The target is a bacterial 2Fe-2S ferredoxin-type domain-containing protein.

Target sequence: MDLKKLTLMPHGLEVLLPEGASLTELERGTSQRVIPFGCQSGACGACMIEVLDGLDSLGEMDPDEVDFLEDLGRTDGPYRLACQCRLMDAATVRVAEEQ

Starting binder: SPNMRLAANLLRLGKVMLKKAPESKRDEFIRYFLEMVIEAMFLSKKEQKELGKKFGEVMVKKLGVSEKDVKKFVRYFNKIVDSQ

In silico complex, binder last:
């Protein structure tokens, strides 16, 4: 089983997850809330992240996620809903600021 | 608590959908939406989905939201309900 590194900026926290693991696993694996999760179904926007490096490493974005990000006004990216991401290789992200 | 989590998720969805209403309707949208969130906290999942559908009708008929955006709202609403 390969572990892949997720780096969370601006603090530089590094977390190891198995390849293909959902980013929602962060809720189980740490006492800190590093990404704020809400519905975990791609319908509330709480978990939105800016991808600083490794966009191709976060798994495919389905049309529902694209639509929701457009409704949030976040088309200039790269943004993802973390609850819809799987860590396929190393990536660096930051929790998106509210507008 | 589960009720607080549902309410928080629905309020986040409401913030997204508020932008789809004309400015002249936004105060009314907020009032109706908050009443819907409170009601949802006392309902089963099946009843919550019916409430979301009924609110979609209010959005089209009274709040100036397009049918396209209401269909998205109902889909998003049901995802939140199903995740609880």
């Amino acid at each position: 089983m390969d572990l892949k590194k997720l780096t969370l900026m601006p603090h530089g926290l590094e977390v190891l997850l198995p390849e293909g693991a959902s980013l929602t696993e962060l809720e189980r694996g740490t006492s800190q809330r590093v990404i704020p999760f809400g519905c975990q179904s791609g319908a509330c926007g709480a978990c939105m992240i800016e991808v600083l490096d490794g966009l191709d490493s976060l798994g495919e974005m389905d049309p529902d996620e694209v639509d929701f990000l457009e409704d949030l006004g976040r088309t200039d990216g790269p943004y993802r809903l973390a609850c819809q991401c799987r860590l396929m290789d190393a990536a660096t992200v930051r929790v998106a600021e509210e507008q | 608590s589960p009720n607080m989590r549902l309410a928080a998720n629905l309020l986040r969805l409401g913030k997204v959908m508020l932008k789809k209403a004309p400015e002249s309707k936004r105060d009314e949208f907020i009032r109706y939406f908050l009443e819907m969130v409170i009601e949802a906290m006392f309902l089963s999942k099946k009843e919550q989905k019916e409430l979301g559908k009924k609110f979609g009708e209010v959005m089209v008929k009274k709040l100036g939201v397009s049918e396209k955006d209401v269909k998205k709202f109902v889909r998003y609403f049901n995802k939140i309900v199903d995740s609880q």

All structures and binding effects described here are computed predictions rather than experimental measurements.

The first design makes the edit R75K in helix 4 and is predicted to bind more tightly than the starting binder. Arg75 forms salt bridges with the target's Asp64 and Asp67. Lysine keeps both and also rests against Asp64, so its slimmer side chain may fit this acidic patch better. This becomes the working design.

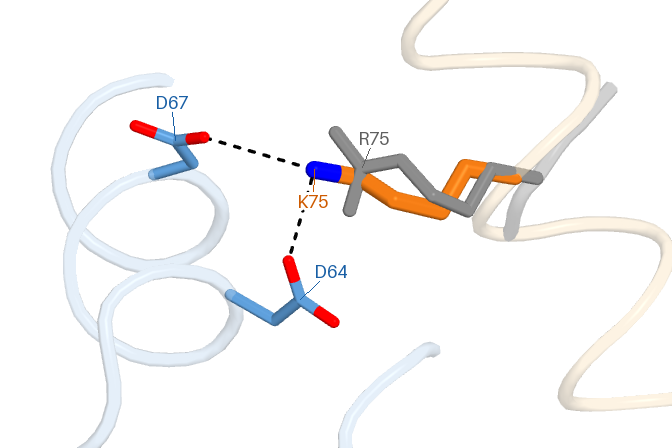
R75K beside target Asp64 and Asp67, with the old side chain in gray, the new one in orange and target residues in blue. Only one of the repeated predictions is pictured each time, with dashes for its possible hydrogen bonds; only those that persist from model to model count as bonds in the text.

With R12Y, in helix 1, the binder is predicted to bind far more weakly. Arg12 lies against Cys44 and Ala46 in a target loop, whereas the tyrosine variant cannot be placed reliably on the target. A rigid ring may be a poor substitute for a flexible, charged chain here. Arg12 stays.

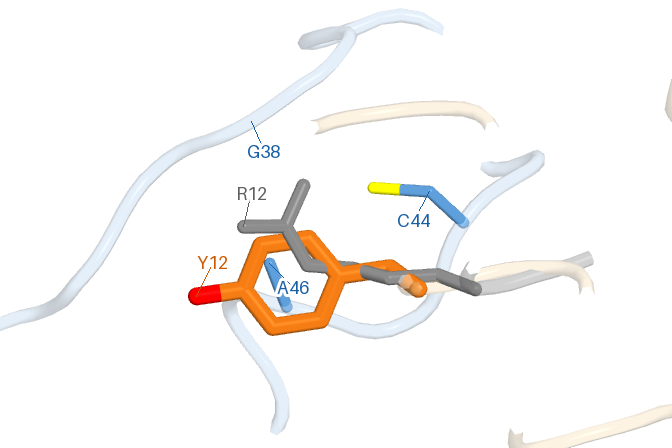
R12Y with target Gly38, Cys44 and Ala46.

The next design combines N3P, F33Y and V58I, and is superior by the score. These positions lie in helices 1, 2 and 3, respectively, and none holds a steady contact with the target before or after. The contacts therefore don't explain the gain, and no single edit can be credited. All three enter the working design.

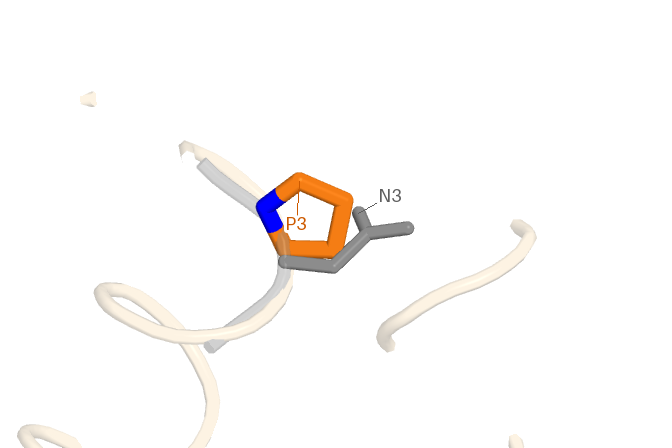
N3P, with no target residue near enough to draw.

Y76L, in helix 4, is predicted to be deleterious. Tyr76 sits against the target's Phe68 and Asp71 and hydrogen-bonds to the latter. Leucine keeps Phe68 and reaches target Ala43, but has no polar group to offer Asp71, a plausible cause of the setback. The binder's Lys75 also loses its packing against Asp64 and its bridge to Asp67. Binder Val16 gains contact with Phe68, and binder Asp69 no longer sits near the like-charged Asp71, but these changes do not compensate. The edit is dropped.

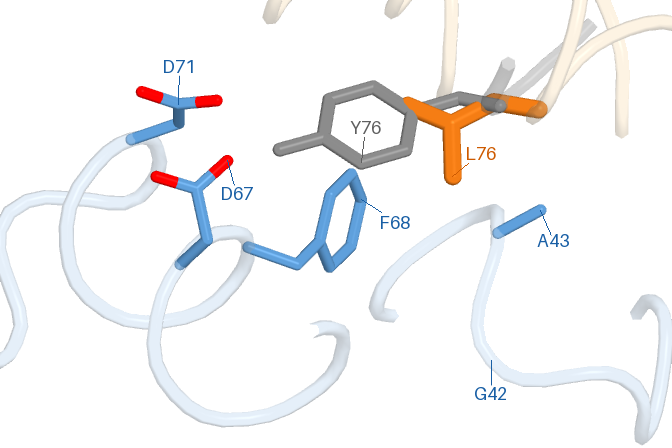
Y76L among target Gly42, Ala43, Asp67, Phe68 and Asp71.

K75R restores the original arginine and is predicted to bind worse. The salt bridges to target Asp64 and Asp67 survive, but the close packing against Asp64 goes. This mirrors the first design and suggests that shape matters here even when charge is unchanged. The working design keeps lysine.

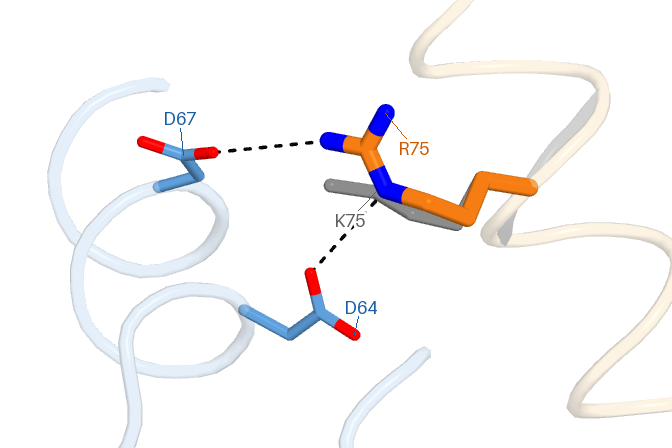
K75R next to target Asp64 and Asp67.

Making N9F, Y76F and S83W together gives a design that is far inferior by the score. In the working design, Asn9 in helix 1 nestles against target Gly38 and Cys39, and both it and Ser83 in helix 4 hydrogen-bond to the Cys39 backbone. The edits replace these small polar residues with bulky rings and remove the Tyr76 hydroxyl that pairs with target Asp71. Lost hydrogen bonds and crowding are both plausible, but no dependable binding arrangement emerges and the blame cannot be divided. None of the edits is kept.

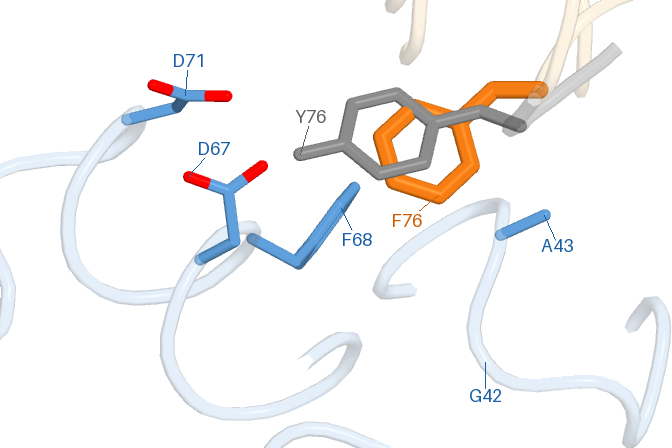
Y76F with target Gly42, Ala43, Asp67, Phe68 and Asp71.

Y76T is predicted to bind much worse and is set aside. How this variant would sit on the target is uncertain. Threonine does have a hydroxyl, but it is probably too short to reproduce tyrosine's contacts with target Phe68 and Asp71, and its branched side chain is generally less at home in a helix.

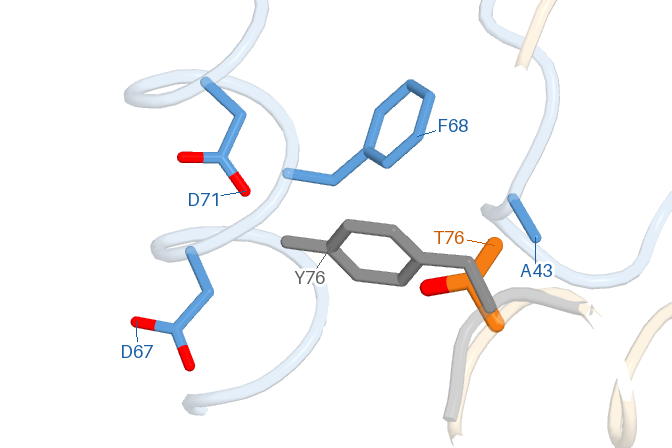
Y76T laid onto the earlier design's pose, near target Ala43, Asp67, Phe68 and Asp71.

The edit R12V is predicted to be strongly deleterious. No trustworthy complex is available to inspect, but valine lacks arginine's charge and probably the reach to cover target Cys44 and Ala46. The working design is unchanged.

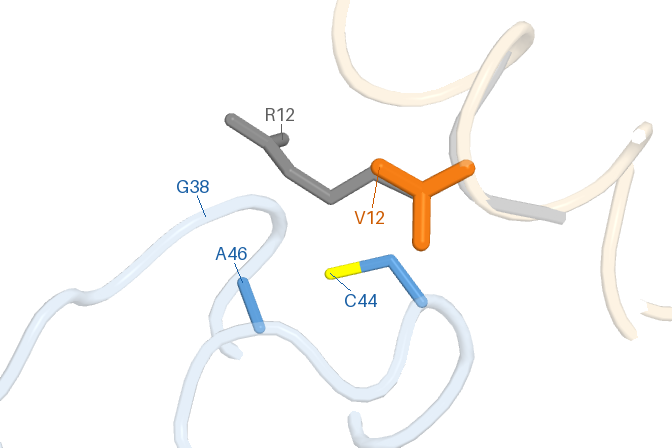
R12V beside target Gly38, Cys44 and Ala46.

With Y76R, the modelled interface improves. Arginine keeps the contact with target Phe68, adds Ala43, and replaces tyrosine's hydrogen bond to Asp71 with a salt bridge. Binder Asp69 also ceases to sit near Asp71. The gain comes even though binder Lys75 loses its bridge to target Asp67 and binder Lys79 its packing against target Asp64. Leucine touches Ala43 and Phe68 too, so the likely lesson is that position 76 needs both a nonpolar stretch for packing and a polar tip that reaches Asp71. Arg76 joins the working design.

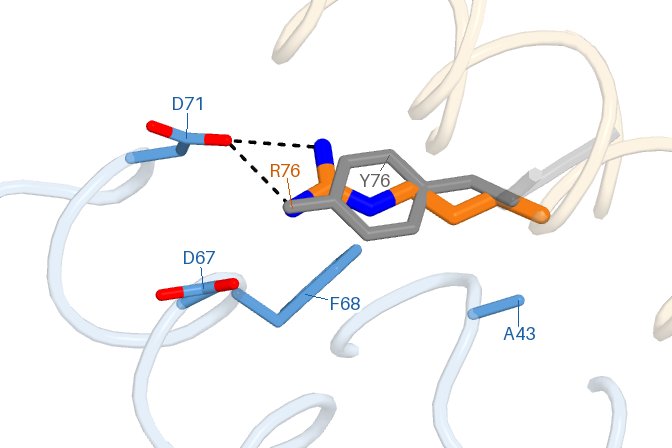
Y76R among target Ala43, Asp67, Phe68 and Asp71.

A design carrying L13W, V16M and K72N is predicted to bind far more weakly. Beforehand, helix 1 residue Leu13 only grazes target Ala43, nearby Val16 fits against target Phe68 and Leu72, and Lys72 in helix 4 forms a salt bridge with target Asp71. The larger side chains could crowd the interface, while asparagine gives up the charge. The variant has no reliable placement to distinguish these possibilities, and it is discarded.

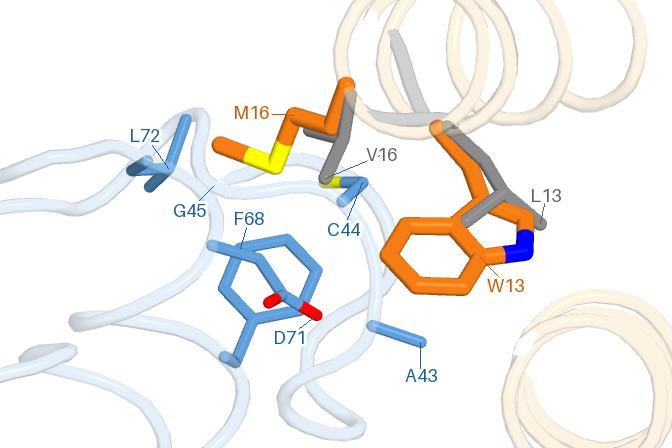
V16M and L13W laid onto the earlier design's pose, with target Ala43, Cys44, Gly45, Phe68, Asp71 and Leu72.

M17F, in helix 1, is inferior by the score. Neither methionine nor phenylalanine consistently touches the target, so the effect is presumably indirect. Binder Asp69 is again close to target Asp71, and binder Lys75 stops packing against target Asp64, though these shifts may not be the cause. Met17 is retained.

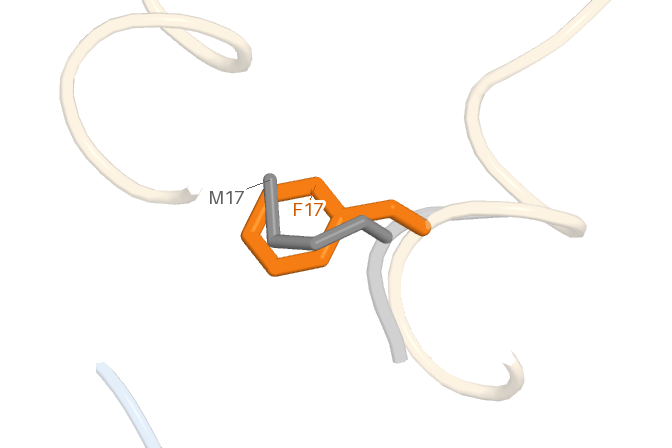
M17F, with no target residue close enough to show.

Together, L13F, K75E and K79E are predicted to be highly deleterious. Both lysines in the working design form salt bridges with target Asp64, and Lys79 also contacts target Ala43 and makes a backbone hydrogen bond with Ser41. Glutamates would face an acidic surface with negative charge, making repulsion a reasonable explanation. However, the variant's binding geometry is unresolved, and the added bulk at position 13 may contribute. The edits are not carried forward.

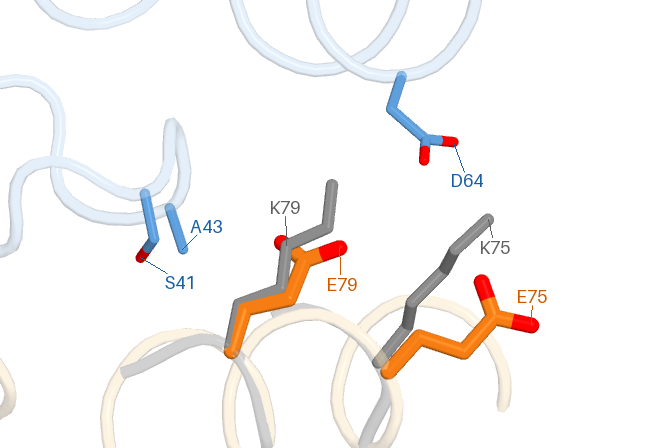
K79E and K75E laid onto the earlier design's pose, near target Ser41, Ala43 and Asp64.

With R12N, V16I and I80H, the modelled interface deteriorates sharply. Asn12 merely brushes target Cys44, where arginine covers both Cys44 and Ala46. Ile16 keeps valine's partners, Phe68 and Leu72. In helix 4, His80 retains isoleucine's contacts with target Cys39 and Ala43, adding Cys44 and a hydrogen bond to the Ala43 backbone. Meanwhile, binder Asn9 loses its contact with Gly38 and its hydrogen bond to Cys39, and binder Lys79 loses its bond to Ser41. The hold on the target loop seems to suffer overall despite the new contacts, and the set is dropped.

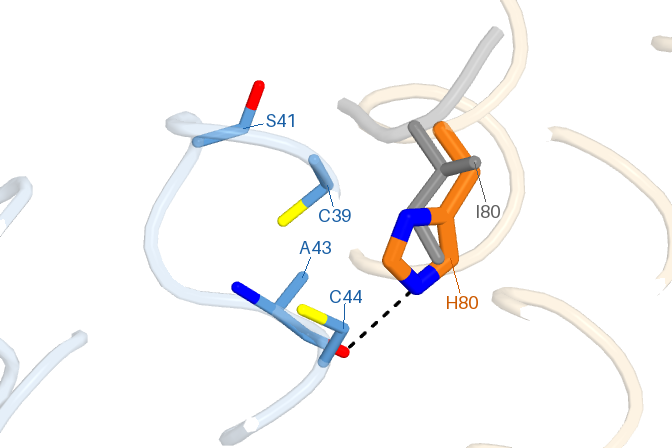
I80H with target Cys39, Ser41, Ala43 and Cys44.

The combination of A21V, I58W and E67K is predicted to be neutral. The positions lie in a loop, helix 3 and helix 4, respectively, and have no lasting target contact in either version. Binder Lys75 loses its packing against target Asp64 at no evident net cost, a caution against reading too much into that one contact. The working design stays as it is.

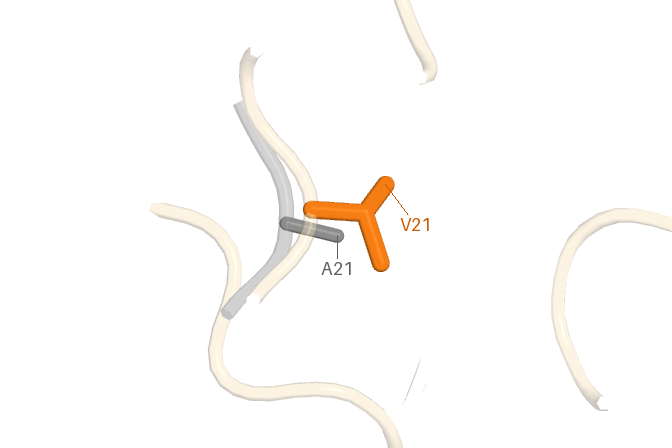
A21V, with no target residue within drawing range.

The design with N9Y, L13D and V16I is predicted to bind much worse. Tyr9 covers target Gly38, Cys39 and Cys44 but lacks asparagine's hydrogen bond to the Cys39 backbone. Asp13 loses leucine's light touch on target Ala43, while Ile16 adds target Asp71 to its neighbors. Elsewhere, binder Arg12 trades Ala46 for Gly45 and a bond to the Cys44 backbone, and binder Ser83 settles against Cys39. Target Asp71 loses its packing with binder Lys20 and its bridge to Lys72. The lost polar interactions and added negative charge may outweigh the new contacts, though no edit is isolated. None is adopted.

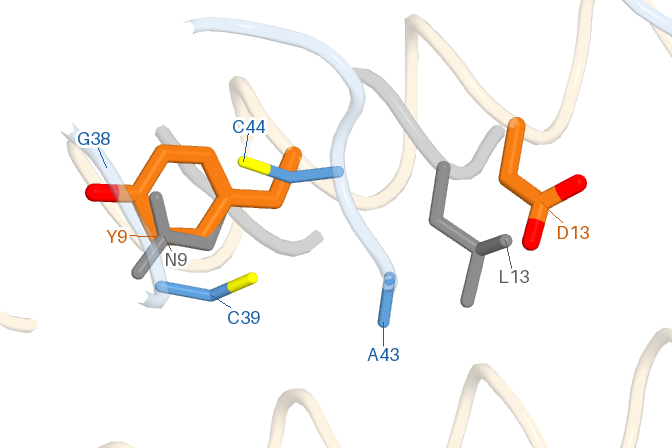
N9Y and L13D near target Gly38, Cys39, Ala43 and Cys44.

R12Y, now made in the working design that contains Arg76, is predicted to bind more weakly. Tyrosine lies against target Cys44 and Ala46, as arginine does. Binder Lys15 gains a salt bridge to target Glu98, and binder Lys19 a hydrogen bond to Gln99. On the other hand, binder Asp69 approaches target Asp71, and Lys75 loses its packing against Asp64. The penalty is milder than for the earlier R12Y, but touching the same residues is apparently not enough, and arginine's charge or flexibility may matter. Arg12 remains.

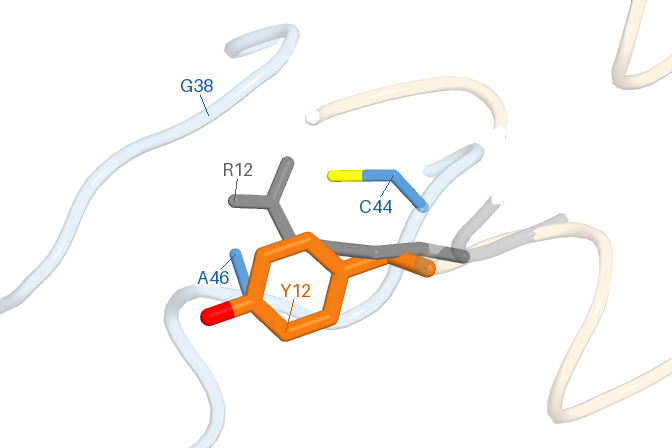
R12Y alongside target Gly38, Cys44 and Ala46.

The best design overall carries N3P, F33Y, V58I, R75K and Y76R. It is predicted to bind far more tightly than the starting binder, and its interface is modelled with confidence.

Final binder: SPPMRLAANLLRLGKVMLKKAPESKRDEFIRYYLEMVIEAMFLSKKEQKELGKKFGEIMVKKLGVSEKDVKKFVKRFNKIVDSQ

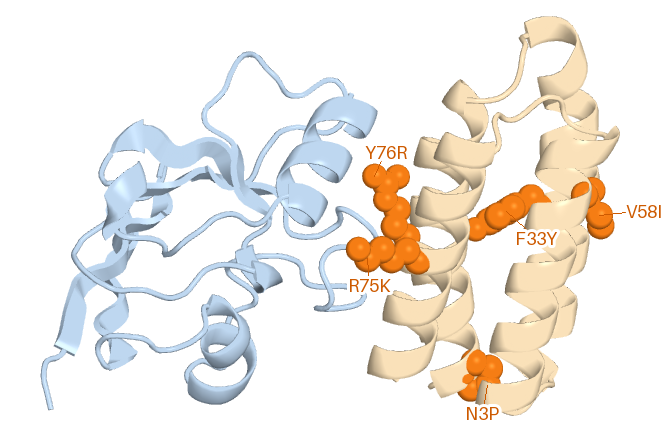
The final complex, with the target in pale blue, the binder in pale orange and side chains that differ from the start as orange spheres.

The predictions favor a binder whose helices 1 and 4 meet the target's acidic helical surface with long, positively charged side chains. Lys75 and Lys79 pair with target Asp64, while Lys20, Lys72 and Arg76 pair with target Asp71. Lysine is preferred over arginine at position 75. At position 76, arginine does best of the residues tried, probably because it combines the salt bridge with packing against target Ala43 and Phe68. Binder Val16 supplies a compact nonpolar contact with Phe68 and Leu72.

At the target's cysteine-rich loop, the favored arrangement has the binder's small polar Asn9 and Ser83 bonding to the Cys39 backbone, its long Arg12 lying over Cys44 and Ala46, and its nonpolar Ile80 against Cys39 and Ala43. The predictions argue against replacing Arg12, using leucine or threonine at position 76, or putting phenylalanine at position 17. They also disfavor aromatic residues at 9, 13 and 83 and acidic ones at 13, 75 and 79, although that evidence comes only from combined edits.